Design review: a minibinder for a MarR family regulator from Nevskiaceae

Target, a MarR family DNA-binding transcriptional regulator (possibly a single domain): MPAKPPAPGFVSLVFEISRLYRLSFGRRAQHLKLTQPQSLALAAIAREPGLTQASLAEKLEVHPVTVTQLIDRLERSGWVSRESHENDRRAFRLHLTEQADPILSKLWALAREARAEAMRGLSEQEQQQLESLLLRVKANLLAEDASPRTRTRAG

Starting binder, 81 residues: SDDDITDEELVFLWYAVRQLFEDALAELVKGKGLDDDTFRELAREAIRRAERELAKLRPSPRMREVIEEMLQMVREMYGLD

Here is the predicted structure of the unmutated complex.
């Protein structure tokens, strides 16, 4: 039996899949007059109402100053509101307004389409297995990032 | 020759392109209330600044091609085309 060719680089595959998916999603969202960062921001706030701007910047991998501009624009569109407690020195917490409901509905439809195209040809069981394996990889990386130093990892 | 770009170089270039663009954009938009058109013009300027900084690395012809593709991806992300 001939040896299999070397497997594709795991890092390269993850990078390329993420990049291609973001481009696919962004192109679909252009019909709604949304940039990719705007679409990702709306989705992130929908999943985590009360998300701070700092947490959003981390999730989007966008500079915090730019996130402020992004939120200002979404707030002017009537889709996002900033909420804070009086005398609270914490950052504003972000929420979607009812005016965002129609755009979110369209955004979810586009997200389902992008996912379906990316998963084309995979059975439901294969899709579930792929997601499960990726979640395990993510958990390993999160555990490493949460460790204070390499010293604790050697233990 | 060593014209090929490794997986590690590809990831490095992407994060370098993104970091240079994001830093430039943040500086250009700092302290401003912007409409969409003005924001997009500043994003185009951030692209040009990132290009100038990346040119200082004296990339090989192959790396230059990849950088140009990555900058085009950023343009698409922000609706600049």
């Amino acid at each position: 039996m001939p040896a299999k060719p070397p497997a594709p680089g795991f890092v390269s595959l993850v990078f390329e899949i993420s990049r291609l998916y973001r481009l696919s999603f962004g192109r679909r969202a252009q019909h709604l007059k949304l940039t990719q960062p705007q679409s990702l921001a709306l989705a992130a706030i929908a999943r985590e109402p009360g998300l701070t701007q700092a947490s959003l910047a981390e999730k989007l991998e966008v500079h915090p100053v730019t996130v402020t501009q992004l939120i200002d624009r979404l707030e002017r569109s009537g889709w996002v509101s900033r909420e804070s407690h009086e005398n609270d020195r914490r950052a504003f917490r972000l929420h979607l307004t009812e005016q965002a409901d129609p755009i979110l509905s369209k955004l979810w439809a586009l997200a389902r389409e992008a996912r379906a195209e990316a998963m084309r040809g995979l059975s439901e069981q294969e899709q579930q297995q792929l997601e499960s394996l990726l979640l395990r990889v993510k958990a390993n990386l999160l555990a490493e990032d949460a460790s204070p130093r390499t010293r604790t990892r050697a233990g | 020759s060593d014209d090929d770009i490794t997986d590690e170089e590809l990831v490095f270039l992407w994060y370098a392109v993104r970091q240079l663009f994001e830093d430039a954009l943040a500086e250009l938009v700092k302290g401003k209330g912007l409409d969409d058109d003005t924001f997009r013009e500043l994003a185009r300027e951030a692209i040009r600044r990132a290009e100038r900084e990346l040119a200082k690395l004296r990339p090989s012809p192959r790396m230059r091609e990849v950088i140009e593709e990555m900058l085009q991806m950023v343009r698409e992300m922000y609706g600049l085309d």

The site was largely helical, with several arginines. The binder's first helix lay against target Ser12 and Phe15, then Val62, His63, Val65 and Gln69. The following loop made backbone hydrogen bonds to target Gln69 and Arg76, and the second helix reached Arg73. The third helix met target Arg19, Leu23, Gln36 and Pro37.

All structures and binding effects here are model predictions, not experimental findings. Each candidate was made from, and compared with, the best design so far, called the incumbent.

1. D7L with V11Y rendered the binder about as potent as before in predicted binding. In the first helix, Asp7 had hydrogen-bonded to target Ser12, whereas Leu7 rested against target Val11. Binder Val11 had touched target Phe15, but Tyr11 found no lasting partner. This end of the helix seemed tolerant, though opposing effects could have cancelled. The starting design remained the incumbent.

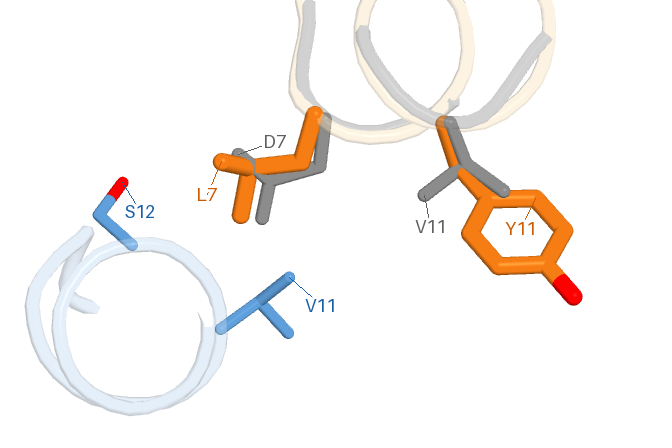
D7L and V11Y near target Val11 and Ser12, with the old binder laid onto the new pose, old side chains gray, new ones orange and target residues blue. Dashes in these pictures mark polar contacts in a single prediction; the description keeps to bonds found in a majority of the models.

2. With L25S, predicted affinity fell. Leu25, in the first helix, had only grazed target Thr66, yet the serine candidate could not be placed reliably on the target. So slight a contact hardly explained the loss; leucine may have supported the binder's own fold.

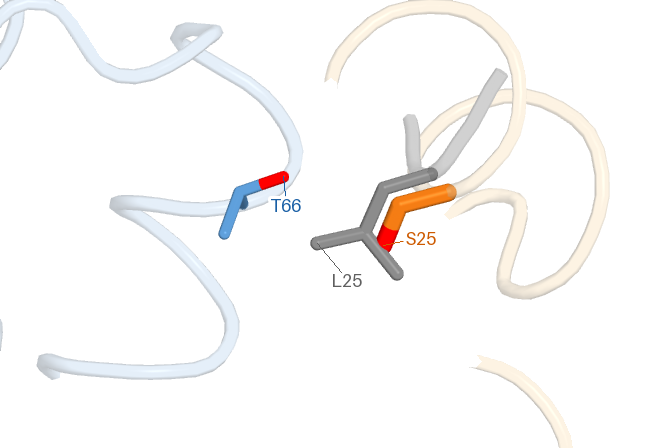
L25S beside target Thr66.

3. Once D36W was introduced, the modelled interaction weakened. Asp36, in the second helix, had formed a salt bridge with target Arg73, and with tryptophan the binding mode became uncertain. A bulky, neutral ring was probably a poor substitute for a carboxylate beside arginine.

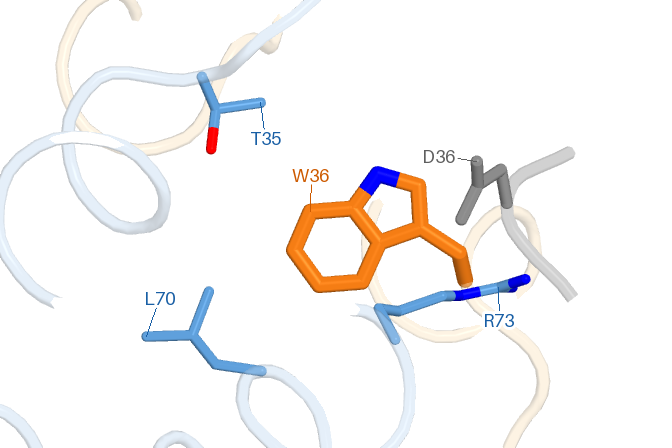
D36W with target Thr35, Leu70 and Arg73.

4. Following V29S and F39D, the target was predicted to be bound worse than by the incumbent. First-helix Val29 had leaned on target Gln69 and hydrogen-bonded to it through the backbone, while second-helix Phe39 had brushed Thr66, Gln69 and Arg73. No dependable complex emerged. Losing hydrophobic bulk may have loosened this region, but neither mutation could be singled out.

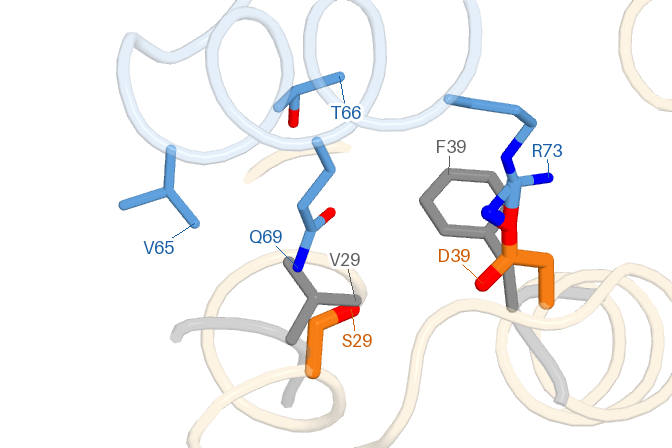
V29S and F39D with target Val65, Thr66, Gln69 and Arg73.

5. M73Q rendered the binder more potent in predicted binding. Met73, in the third helix, had lain against target Arg19 and Leu23. Gln73 kept the Leu23 contact and hydrogen-bonded to Arg19. Glutamine has similar reach to methionine, and its amide oxygen can accept a hydrogen bond from arginine, which plausibly explained the gain. This candidate became the incumbent.

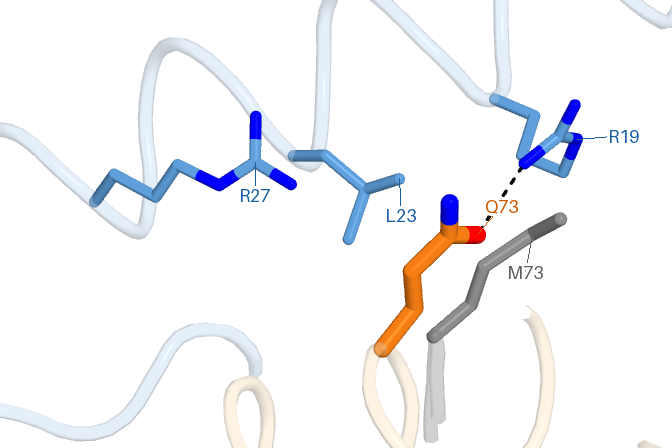
M73Q with target Arg19, Leu23 and Arg27.

6. With D36E, computed affinity stayed roughly where it was. In the incumbent, binder Asp36 lay against target Arg73 and formed salt bridges with it and Arg76. Glu36 retained the Arg73 contacts but not the Arg76 bridge, suggesting that an acid near Arg73 mattered more than its length. Asp36 was kept.

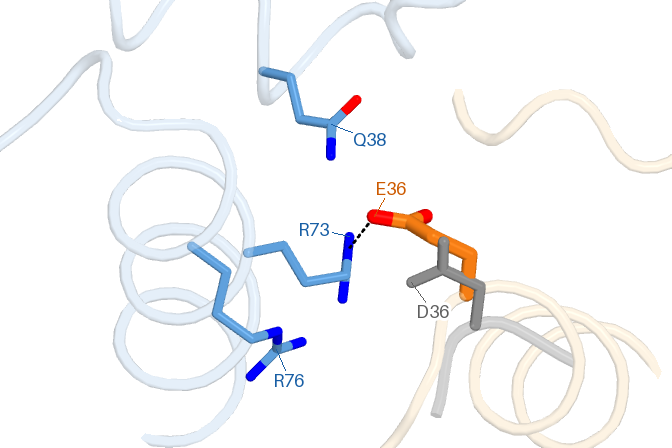
D36E with target Gln38, Arg73 and Arg76.

7. Once V11L and D36P were introduced, the predicted interaction weakened greatly. Binder Val11 had touched target Phe15 and Asp36 had paired with Arg73 and Arg76; the candidate had no trustworthy placement. Proline removed the charge and constrained the backbone, making it the likelier cause, although the leucine was not tested separately.

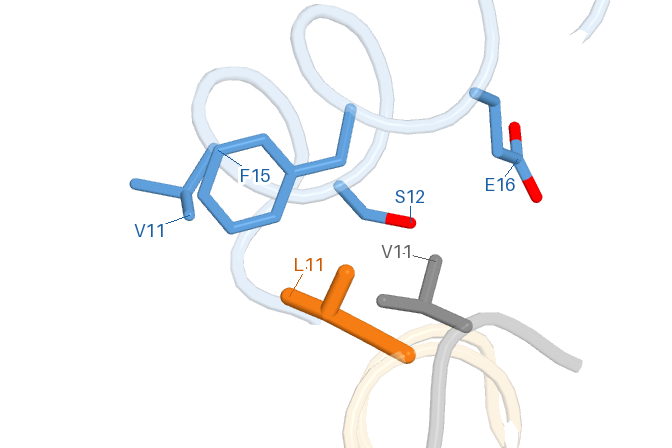
V11L with target Val11, Ser12, Phe15 and Glu16.

8. Following W14D, modelled binding was far poorer than the incumbent's. Trp14, in the first helix, had rested on target Arg19, and the aspartate candidate could not be positioned with confidence. An acid might seem a natural partner for arginine, but the broad aromatic surface apparently offered more than a short, charged side chain could.

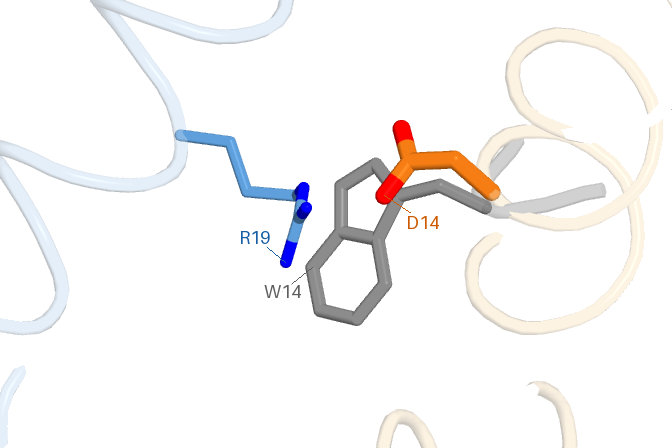
W14D beside target Arg19, with the candidate laid onto the earlier pose.

9. Q73V rendered the binder less potent in predicted binding. Val73 touched target Arg19 and Leu23 but could not reproduce glutamine's hydrogen bond to Arg19. Elsewhere, binder Glu76 came against Leu23, and Glu22 lost a hydrogen bond to the target's His63 backbone. As with methionine, nonpolar contact alone seemed to serve position 73 less well.

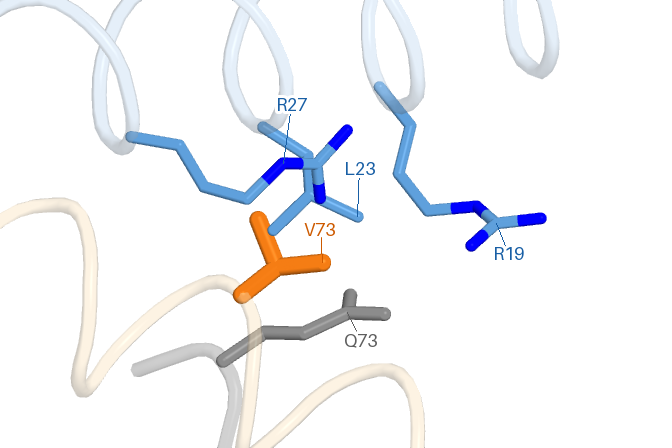
Q73V with target Arg19, Leu23 and Arg27.

10. With E22D, predicted affinity rose. Glu22, in the first helix, had lain against target Val62 and hydrogen-bonded to the His63 backbone. The shorter Asp22 only skimmed Glu61, Val62 and His63, while binder Phe39 gained contact with target Leu70. The local contacts did not explain the improvement, though a shorter acid may have let the binder settle differently. This candidate became the incumbent.

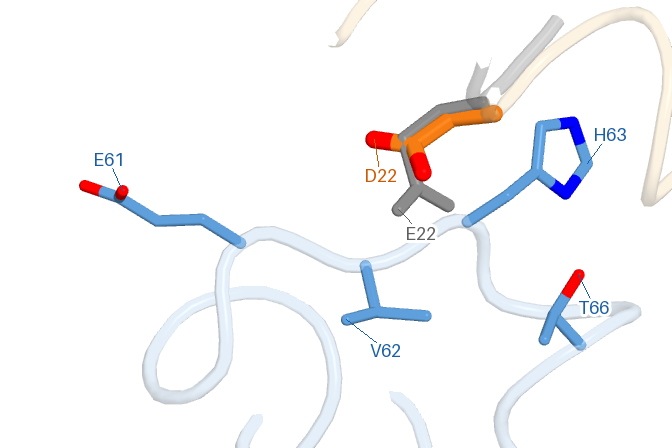
E22D with target Glu61, Val62, His63 and Thr66.

11. Once R18K and M70K were introduced, the computed interaction strengthened. First-helix Lys18 kept arginine's hydrogen bond to the target's Glu61 backbone. Third-helix Met70 had had no consistent partner, and Lys70 sat near the similarly charged target Arg19. Binder Leu25 and Phe39 lost their contacts with target Thr66 and Leu70, respectively. None of this accounted for the gain, and neither mutation could be credited alone. Both passed into the new incumbent.

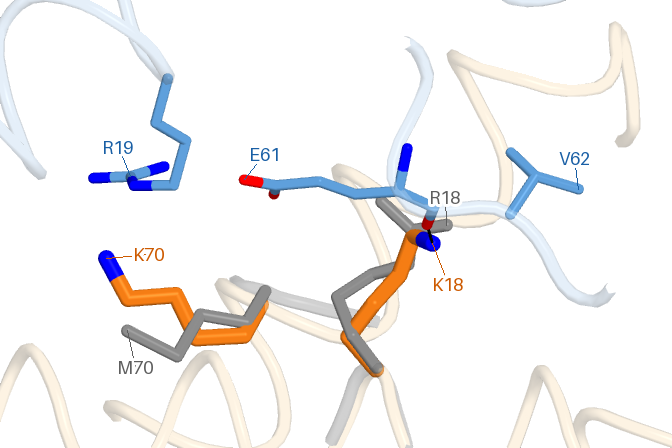
R18K and M70K with target Arg19, Glu61 and Val62.

12. Following W14K, the target was predicted to be bound far less well. Lys14 placed a positive charge beside target Arg19, where tryptophan had rested. Binder Val11, Tyr15 and Asp36 lost packing against target Ser12, Phe15 and Arg73, respectively, although Phe39 gained Leu70 and Arg73. Since both an acid and a base fared badly at position 14, losing the ring was the likely common cause.

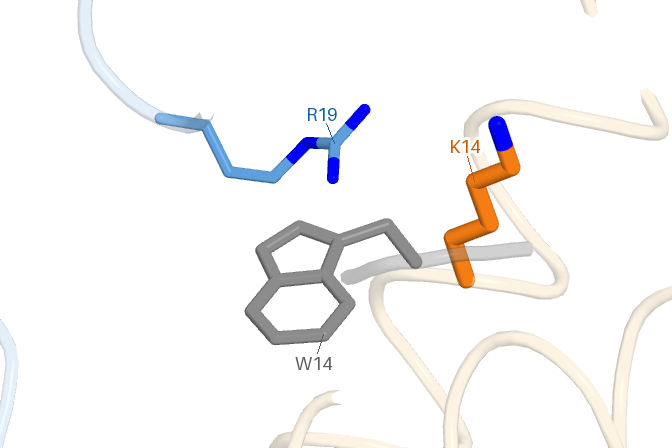
W14K beside target Arg19.

13. K18E with D22A rendered the binder much less potent in modelled binding. Lys18 had donated a hydrogen bond to the target's Glu61 backbone, and Asp22 had lightly touched the same loop. The candidate's placement was unreliable. Glutamate could not donate that bond and may have been repelled by Glu61, but the alanine's share was unknown.

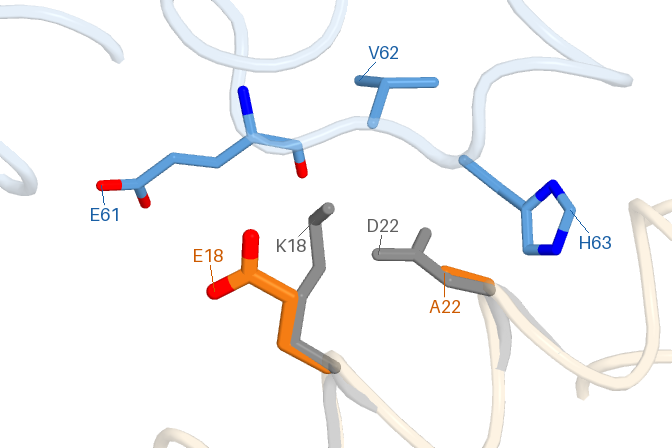
K18E and D22A near target Glu61, Val62 and His63, with the candidate laid onto the earlier pose.

14. With Q73K, predicted affinity fell steeply. Binder Gln73 had hydrogen-bonded to target Arg19 and touched Leu23; Lys73 did neither and brought a positive charge near the arginine. Swapping an acceptor for a cation probably turned attraction into repulsion, perhaps compounded by the nearby binder Lys70.

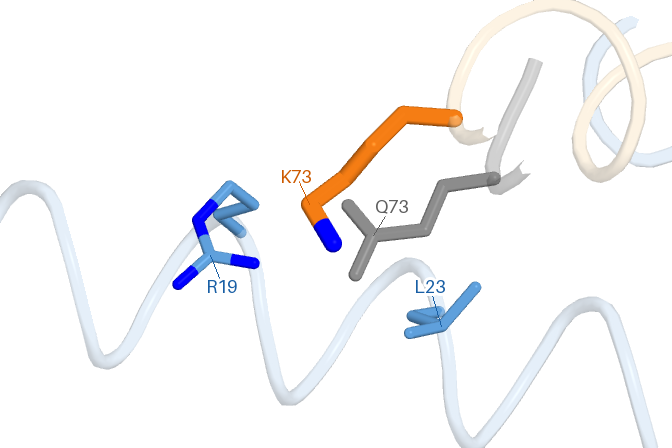
Q73K with target Arg19 and Leu23.

15. Once F39Y and Y78F were introduced, the modelled interaction weakened sharply. Binder Phe39 had touched target Thr66 and Gln69, whereas Tyr39 kept only Gln69. Third-helix Phe78 rested on target Pro37 as tyrosine had. Binder Val29 also lost its backbone hydrogen bond to Gln69, and Asp36 its packing against Arg73. These losses clustered around position 39, hinting that the added hydroxyl fitted poorly, though Y78F could not be cleared.

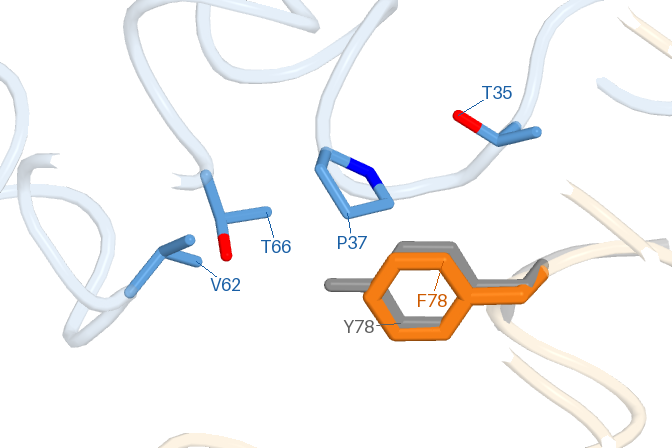
Y78F with target Thr35, Pro37, Val62 and Thr66.

16. Following L25Q and A26D, computed binding was much worse than the incumbent's. Binder Leu25 had grazed target Thr66, and its neighbor Ala26 had nestled against His63 and Val65. No convincing complex was obtained. Burying a charge at position 26 could have been costly, but replacing Leu25 had already hurt once, so either mutation might have contributed.

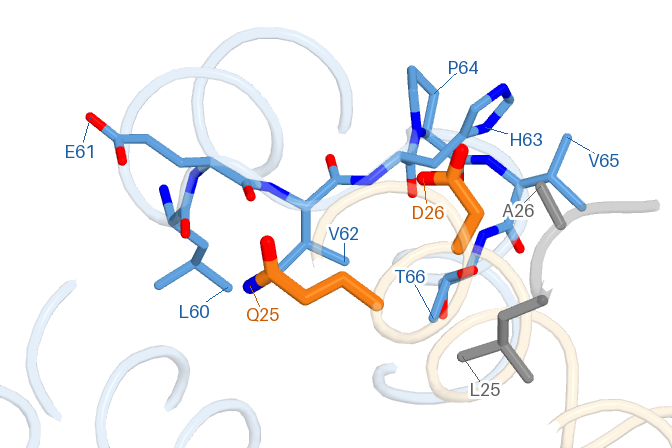
L25Q and A26D beside target Leu60 through Thr66, with the candidate laid onto the earlier pose.

17. A26G with K70A rendered the binder less potent in predicted binding. Gly26 only skimmed target His63, Val65 and Thr66, lacking alanine's close fit. Ala70 removed the positive charge near target Arg19 and made no lasting contact, while binder Leu25 regained Thr66. Glycine's missing methyl and poor helix propensity offered one explanation, but Lys70 may have been useful despite its charge.

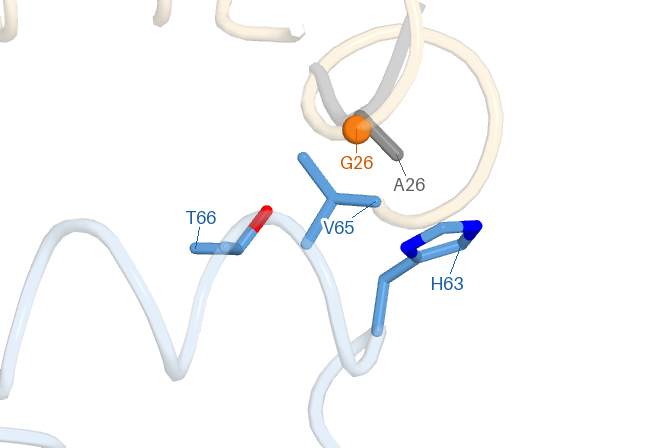
A26G with target His63, Val65 and Thr66.

18. With A26L, predicted affinity dropped greatly. Binder Ala26 had fitted against target His63 and Val65, and the leucine candidate had no well-defined binding mode. As this mutation came alone, it suggested a space too tight for a larger side chain, even a hydrophobic one.

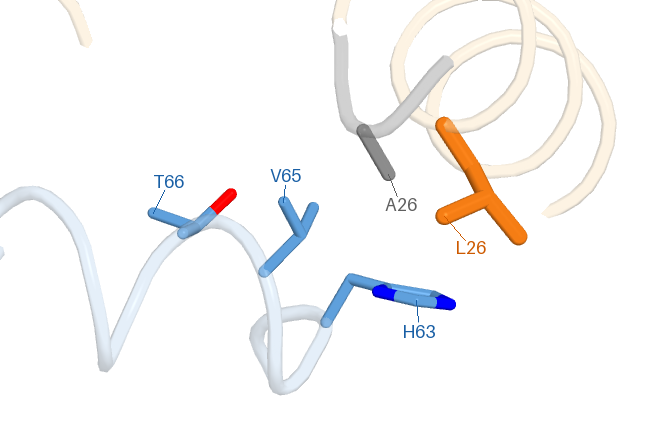
A26L with target His63, Val65 and Thr66.

19. Once D22K was introduced, the computed interaction weakened greatly. Lys22 pressed against target Val62 and His63, which aspartate had only brushed. Binder Lys18 traded its backbone hydrogen bond to target Glu61 for a salt bridge with that residue, and Ala26 lost Val65. The long, positive side chain may have displaced the helix, at a cost the new contacts did not repay.

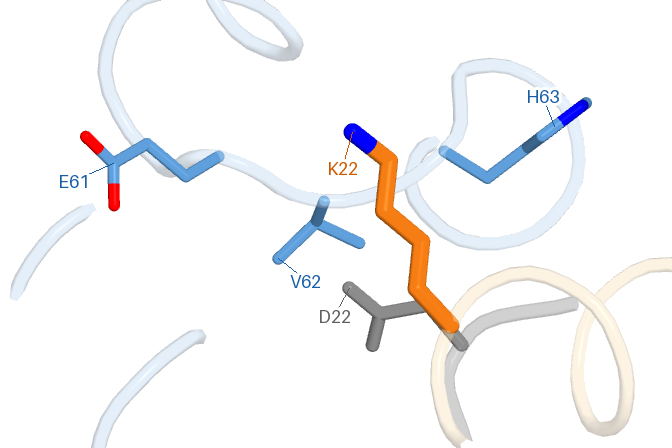
D22K with target Glu61, Val62 and His63.

The best design was candidate 11, carrying R18K, E22D, M70K and M73Q. It was predicted to bind far better than the starting design, with a confidently modelled interface.

Final binder: SDDDITDEELVFLWYAVKQLFDDALAELVKGKGLDDDTFRELAREAIRRAERELAKLRPSPRMREVIEEKLQQVREMYGLD

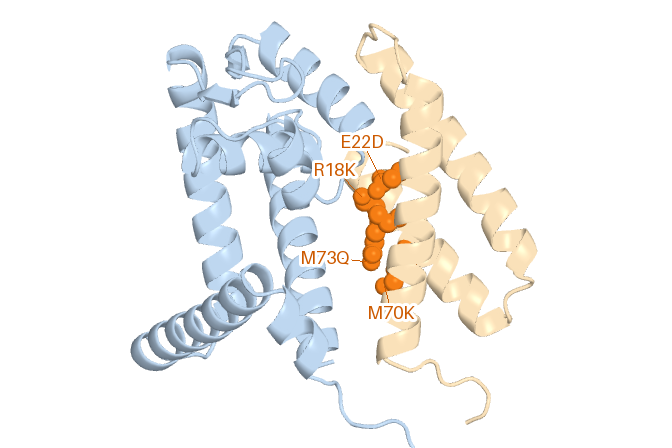
The final complex, with the target pale blue, the binder pale orange and side chains that differ from the start as orange spheres.

Around target Arg19, the predictions favored an aromatic ring at binder position 14 and a neutral hydrogen-bond acceptor, glutamine, at 73, which also reached Leu23. They disfavored either charge at 14, and lysine or purely nonpolar contact at 73. Nearby, binder Glu76 paired with target Arg27, and Met77 and Tyr78 met Gln36 and Pro37, though none was tested alone.

Along target Glu61 to Val65, they favored a short acid at binder position 22 and alanine at 26, with lysine at 22 and bulk at 26 to be avoided. Lys18, a hydrogen-bond donor to the Glu61 backbone, was supported as a gain only together with Lys70. Leu25 was worth keeping despite its slight contact.

At target Arg73, they favored an acid of either length at binder position 36. Val29 and Phe39, against target Gln69, were best left hydrophobic, on evidence from paired mutations only, while positions 7 and 11 appeared more forgiving. Overall, the predicted gains came from modest substitutions that preserved the close fit, and added contacts alone were a poor guide.